Stepwise changes to a nanobody against a bacterial CRISPR-associated protein

The target was a bacterial CRISPR-associated protein: MPAPRLFLLFSHALTGEQERDARTSLGVEEILALPENLQQRWSNVPPNLATLDEHLQPVLDWLGDQARPGDYVLIQGDFGAVYRAVRFALEHGLTPLYATTARRVKETRLPDGRVESNRVFQHVRYRRYE

The starting nanobody, numbered sequentially along its chain, was: QVQLVESGGALVQPGGSLRLSCAASGRVSSIVDVRWYRQAPGKEREWVAYIFLDDGETLYEDSVKGRFTISRDDARNTVYLQMNSLKPEDTAVYYCAAWVKGPTYYKLYWGQGTQVTVSS

The two are predicted to dock like this:
Amino acid sequence: MPAPRLFLLFSHALTGEQERDARTSLGVEEILALPENLQQRWSNVPPNLATLDEHLQPVLDWLGDQARPGDYVLIQGDFGAVYRAVRFALEHGLTPLYATTARRVKETRLPDGRVESNRVFQHVRYRRYE
Amino acid sequence: QVQLVESGGALVQPGGSLRLSCAASGRVSSIVDVRWYRQAPGKEREWVAYIFLDDGETLYEDSVKGRFTISRDDARNTVYLQMNSLKPEDTAVYYCAAWVKGPTYYKLYWGQGTQVTVSS
């Protein structure tokens, strides 16, 4: 069986932790982002649309053309877009995922000796949509 | 778009040492990590060591920790695997692989492999 791939329906570049986790926990050897024109459609869902099917169709067509059963797809973005894409993924034998994070307090020693506390989000895992 | 050439595989005695090299060419600036895998006869290819080029962090598979060291020479676009205290169980074809980030794809590229044999 060829290694599964990870498709990105996602508005940001993966963090280093997200990329490492995909390689180690999901065992992927390829991660594919949307082509630029489709990325713009995913990232910039117009707020004035009453429905999303026509707007999203090129994205879902691309996913259906490129992905194979057993591939993963990371789906995060506009709530309506996510819902439609998760349904599409499940109907086509793909495994839809989202990335989870945990809030942490990170302390940083500044050059003057002070310690600064900041809230950061640390990647935890990929979780399946059910 | 990225080519990897391994070298340094040899026949060595148990307890010996060996250094493998992985020379990268092509679009080397797109490489984000370099890895060593190995495949023994009749077994699946297994992960051995990673080096992440952004921060230099390294990871090792449990059976090689303390014996193998992955390192890099950025001037030569080369990654090394220093293998010490070699055991017969380390006999395998060793593959270098590079994780390459493109505009729309991240992909693992493989070298052709170099044979390491540990035998008396």

All structures and effects described here were computed, not measured in experiments.

The first step changed the binder's valine 32 to isoleucine in CDR1, where the valine only grazed target Glu19. What this did to predicted binding was weaken it greatly. The variant had no reliable bound structure, so contacts could not explain the cost of one added carbon. The starting design remained the baseline.

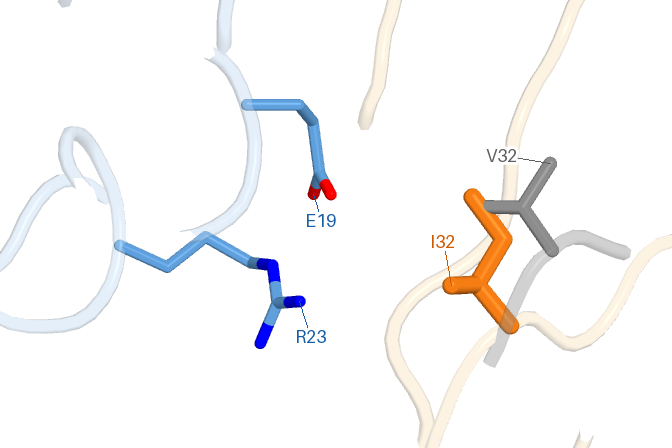
Valine 32 to isoleucine near target Glu19 and Arg23, with the old side chain gray, the new one orange and target residues blue. Each close-up shows one of several predicted models, with close polar atoms joined by dashes; the text counts only contacts that most of the models share.

The second step paired valine 32 to isoleucine with aspartate 33 to glutamate. Asp33 had formed a salt bridge with target Arg23. The prediction flagged an affinity gain, and the pair entered the baseline. Glu33 kept the bridge, and Ile32 rested against the same arginine. The binder's Arg35 gained a hydrogen bond to the Arg23 backbone, while its Lys101 and Tyr106 made new polar contacts with target Glu19, which binder Trp99 released. The longer acid may have given a spacing that accommodated isoleucine.

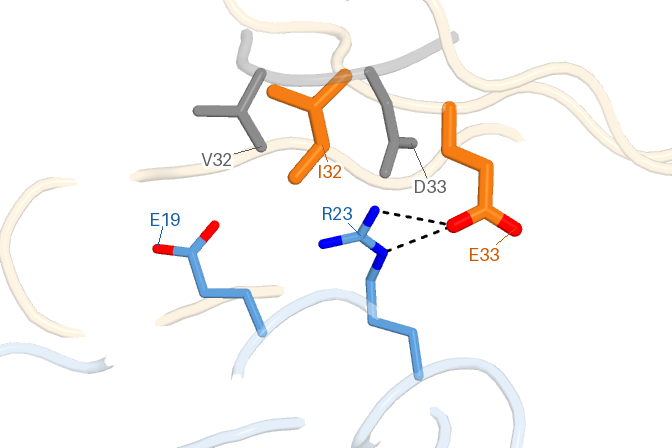
Aspartate 33 to glutamate and valine 32 to isoleucine, with target Glu19 and Arg23.

The third step changed leucine 53 to phenylalanine in CDR2, with glycine 102 to serine and tyrosine 105 to arginine in CDR3. Leu53 and Gly102 had no lasting contacts, and Tyr105 just brushed target Ile31. For modelled binding, the result was a large gain over the baseline, and all three changes were kept. Arg105 lay against target Glu30 and formed a salt bridge with it, while Phe53 and Ser102 found no regular partner. The new charge pair was the likeliest explanation, though this step did not isolate it.

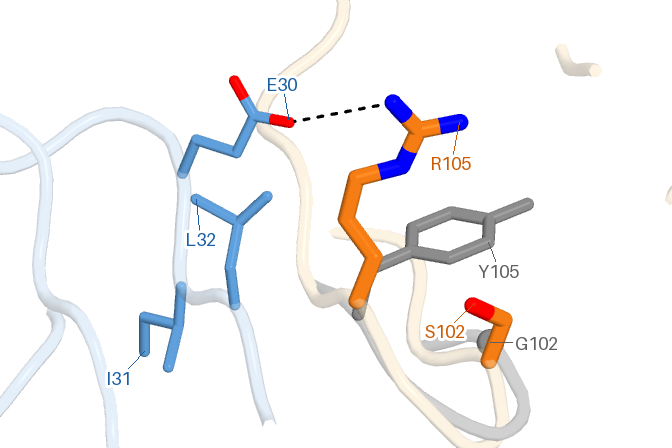
Tyrosine 105 to arginine and glycine 102 to serine, with target Glu30, Ile31 and Leu32.

The fourth step changed phenylalanine 52 to tyrosine in CDR2 and lysine 107 to asparagine in CDR3. Phe52 had leaned on Arg20 and Thr24 in the target's helix, and Lys107 had skimmed target Glu29 and Glu30. Following these changes, the binder was expected to bind far less tightly, so neither was kept. No dependable complex emerged. A hydroxyl crowding the helix or the loss of positive charge near the glutamates could have been responsible.

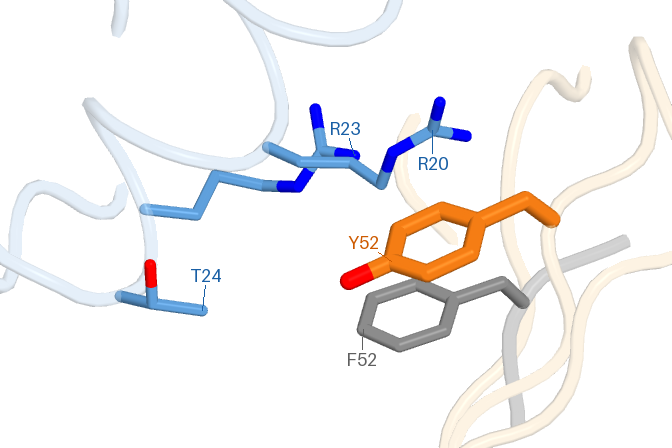
Phenylalanine 52 to tyrosine, with target Arg20, Arg23 and Thr24.

The fifth step changed phenylalanine 52 to leucine, tryptophan 99 to lysine and lysine 101 to arginine. Phe52 sat on the helix, while in CDR3 Trp99 spanned target Arg23 and Val28 through Ile31, and Lys101 formed a salt bridge with target Glu19. The computed effect was to weaken binding severely, and the baseline stood. The variant could not be placed with confidence. Replacing a broad ring with a positive charge beside Arg23 was a plausible cause, but the other changes may have contributed.

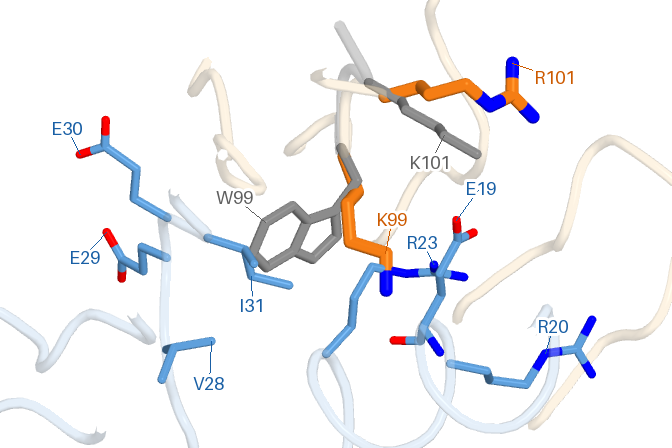
Tryptophan 99 to lysine and lysine 101 to arginine, overlaid on the earlier design's pose, with target Glu19, Arg20, Arg23 and Val28 through Ile31.

The sixth step changed arginine 35 to serine in CDR1 and tyrosine 106 to valine in CDR3. Arg35 had bonded to the backbone of target Arg23. Tyr106 had lain against target Glu19 and Ile31, hydrogen bonding to the former and pairing backbones with the latter. This combination was flagged for a large predicted affinity loss and dropped. Ser35 still hydrogen bonded to Arg23, but Val106 kept only its backbone bond, and contacts along the helix shifted. Valine may have been too short, although its effect could not be separated from the serine's.

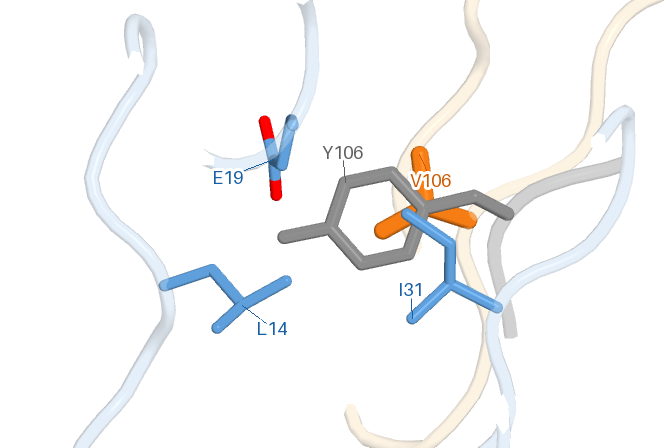
Tyrosine 106 to valine, with target Leu14, Glu19 and Ile31.

The seventh step changed isoleucine 32 to threonine, glutamate 33 to methionine and tyrosine 106 to leucine. The first two residues had held target Arg23, and the tyrosine had covered target Glu19 and Ile31. Modelled binding showed a large loss relative to the baseline, which was retained. All three new residues touched Arg23, but the salt bridge was gone. Leu106 stayed against Glu19 and Ile31 without the tyrosine's hydrogen bond to Glu19. Neutral contacts were perhaps a poor substitute for an acid beside Arg23.

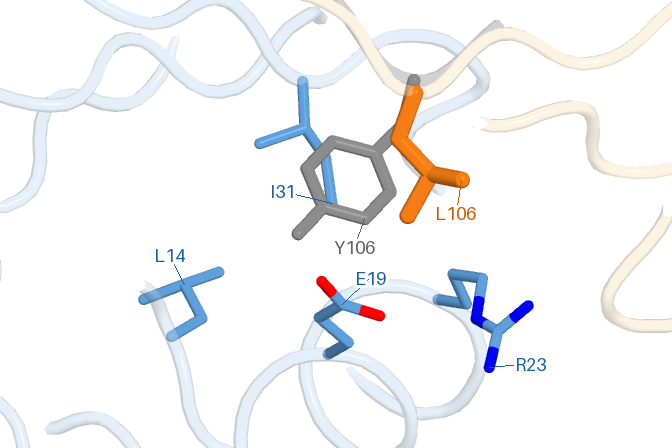
Tyrosine 106 to leucine, with target Leu14, Glu19, Arg23 and Ile31.

The eighth step changed only tyrosine 106 to isoleucine, again replacing the ring over target Glu19 and Ile31. After this change, the binder was predicted to bind more tightly, and it became the baseline. Ile106 touched both residues and kept the backbone bond to Ile31. The hydrogen bond to Glu19 disappeared, as did binder Trp99's contacts with target Glu30 and Ile31. The contacts did not explain the gain, though a compact hydrophobic side chain may have fitted more comfortably.

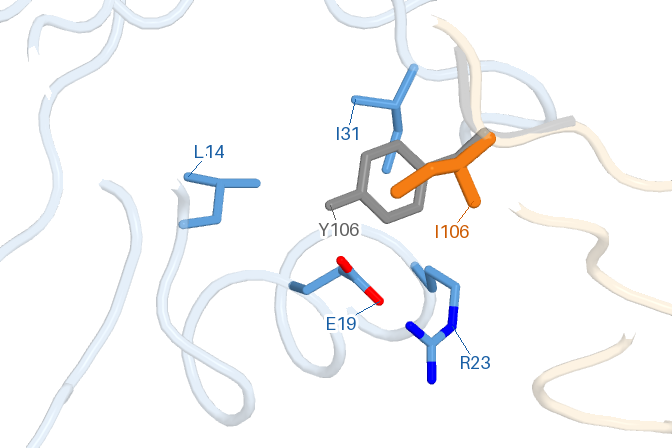
Tyrosine 106 to isoleucine, with target Leu14, Glu19, Arg23 and Ile31.

The ninth step changed isoleucine 32 to leucine and phenylalanine 52 to proline, replacing residues that rested on target Arg23 and Arg20, respectively. What the pair did to computed binding was weaken it sharply, so it was discarded. Leu32 only grazed target Glu19, Pro52 lost touch with the target, and the binder's Asp55 and Glu57 lost their salt bridges to Arg20. Proline may have distorted CDR2 while leucine loosened the hold on Arg23.

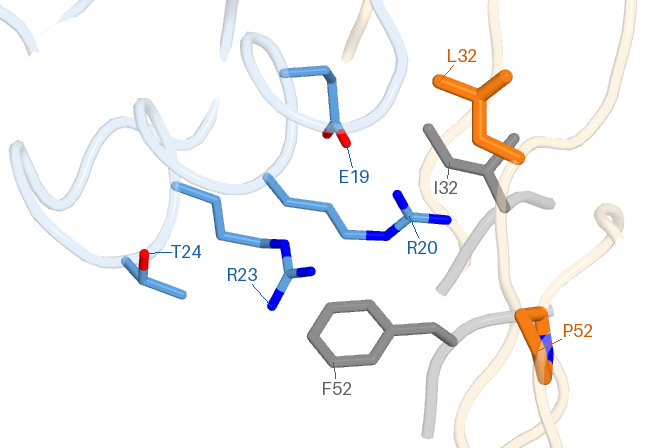
Isoleucine 32 to leucine and phenylalanine 52 to proline, with target Glu19, Arg20, Arg23 and Thr24.

The tenth step changed glutamate 33 to tryptophan, at the salt bridge with target Arg23. The prediction flagged a large affinity loss, and Glu33 stayed. There was no trustworthy structure to inspect, but a bulky neutral ring probably suited neither the space nor the arginine's charge.

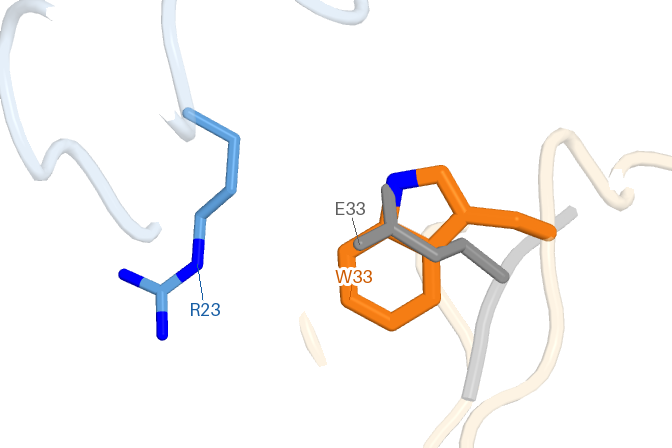
Glutamate 33 to tryptophan, with target Arg23.

The eleventh step changed the binder's valine 28 to threonine, isoleucine 32 to threonine and isoleucine 106 to methionine. Its Val28, in CDR1, had no regular partner, Ile32 touched target Arg23, and Ile106 touched target Glu19 and Ile31. The result for predicted binding was a large loss, leaving the baseline in place. Met106 preserved the isoleucine's contacts, but neither threonine engaged the target, and binder Arg35 lost its backbone bond and sat close to Arg23's positive charge. That pointed tentatively to CDR1.

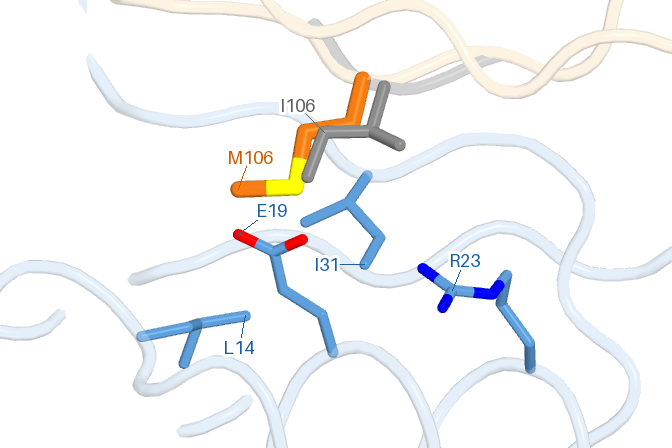
Isoleucine 106 to methionine, with target Leu14, Glu19, Arg23 and Ile31.

The twelfth step changed glutamate 33 to aspartate, arginine 105 to tyrosine and isoleucine 106 to tyrosine. On the target, Glu33 had paired with Arg23, Arg105 had met Glu30 and Leu32, and Ile106 had touched Glu19 and Ile31. With these changes, the binder was expected to bind much less tightly, and none was kept. Asp33 held its salt bridge and Tyr106 regained its hydrogen bond, but Tyr105 touched only Leu32. Binder Arg35 again traded its backbone bond for a like-charge approach to Arg23. Losing the Glu30 bridge probably hurt, as may have pairing Ile32 with Asp33, the combination from the first step.

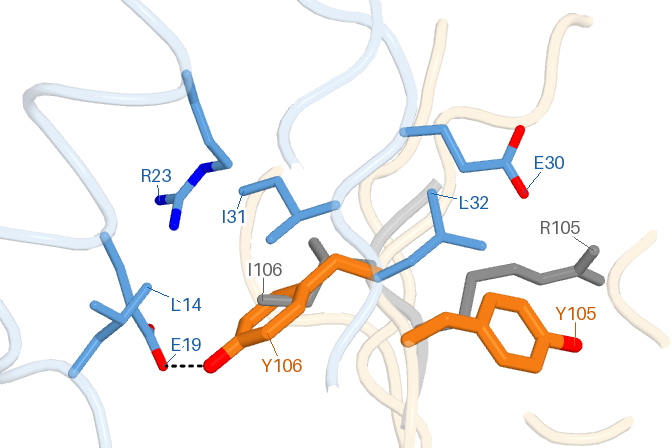
Isoleucine 106 to tyrosine and arginine 105 to tyrosine, with target residues including Glu19, Glu30, Ile31 and Leu32.

The thirteenth step changed isoleucine 106 to leucine, at the contact with target Glu19 and Ile31. This left predicted binding about as it was, and the baseline kept isoleucine. Leu106 made the same contacts, and binder Trp99 again reached target Glu30 and Ile31. Since leucine was tolerated, the seventh step's loss most likely came from its CDR1 changes.

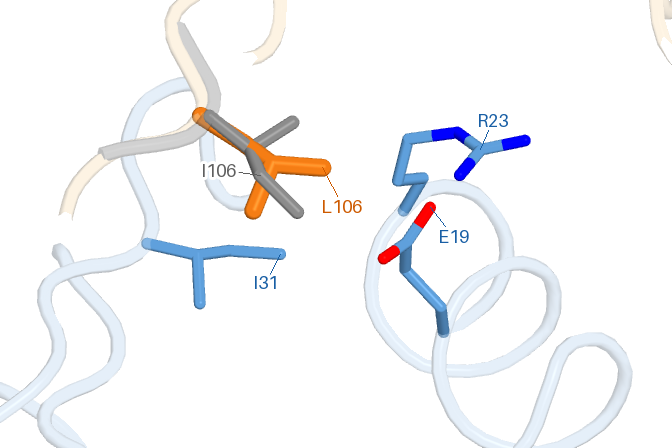
Isoleucine 106 to leucine, with target Glu19, Arg23 and Ile31.

The fourteenth step changed arginine 105 to aspartate. The arginine had lain along target Glu30 and Leu32, forming a salt bridge with the glutamate. The change was flagged for a large computed affinity loss and set aside. No convincing bound arrangement was found, plausibly because repulsion had replaced the attraction to Glu30.

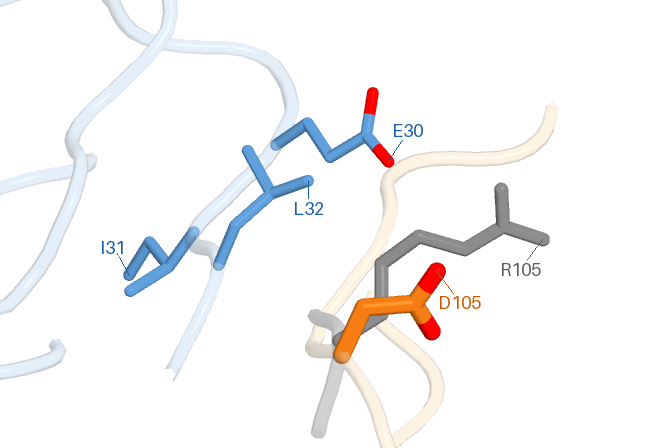
Arginine 105 to aspartate, with target Glu30, Ile31 and Leu32.

The fifteenth step changed lysine 101 to asparagine, arginine 105 to histidine and isoleucine 106 to arginine. Lys101 and Arg105 had paired with target Glu19 and Glu30, and Ile106 had rested on target Glu19 and Ile31. Modelled binding fell far below the baseline, which stayed unchanged. The variant's placement was uncertain. Weakened charge pairing and a charged side chain beside Ile31 were both possible causes.

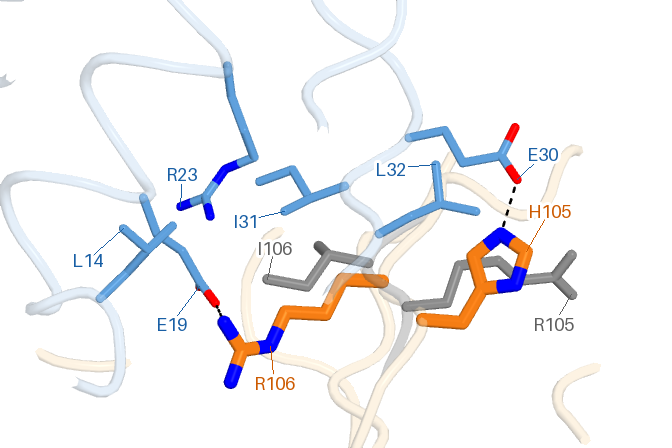
Isoleucine 106 to arginine and arginine 105 to histidine, with target residues including Glu19, Glu30, Ile31 and Leu32.

The best design came from the eighth step and carried Ile32, Glu33, Phe53, Ser102, Arg105 and Ile106. It had a confidently modelled interface and was predicted to bind far better than the start.

Its sequence was: QVQLVESGGALVQPGGSLRLSCAASGRVSSIIEVRWYRQAPGKEREWVAYIFFDDGETLYEDSVKGRFTISRDDARNTVYLQMNSLKPEDTAVYYCAAWVKSPTRIKLYWGQGTQVTVSS

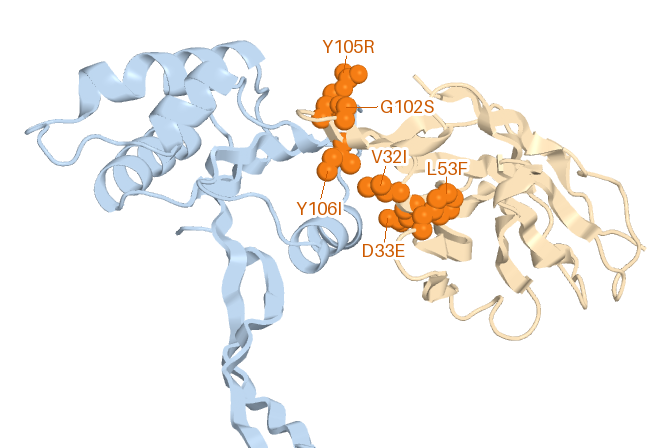
The final complex, with the target pale blue, the binder pale orange and side chains that differ from the start as orange spheres.

Against the target's helix, the predictions favored complementary charge backed by hydrophobic contact. Target Arg23 took the binder's Glu33 together with Ile32, supported by Arg35 and the ring of Trp99. Target Arg20 took Phe52 and the acidic Asp54, Asp55 and Glu57, while target Glu19 took Lys101. Along target Glu29 through Ile31 to Ala33, the favored CDR3 made backbone hydrogen bonds through Leu108, Ile106 and Thr104, with a positive arginine at 105 and isoleucine or leucine at 106. The clearest things to avoid were tryptophan at 33, aspartate at 105 and Ile32 beside Asp33. Replacing binder Arg35, Phe52, Trp99 or Lys101 was also disfavored, though each was only changed alongside other residues.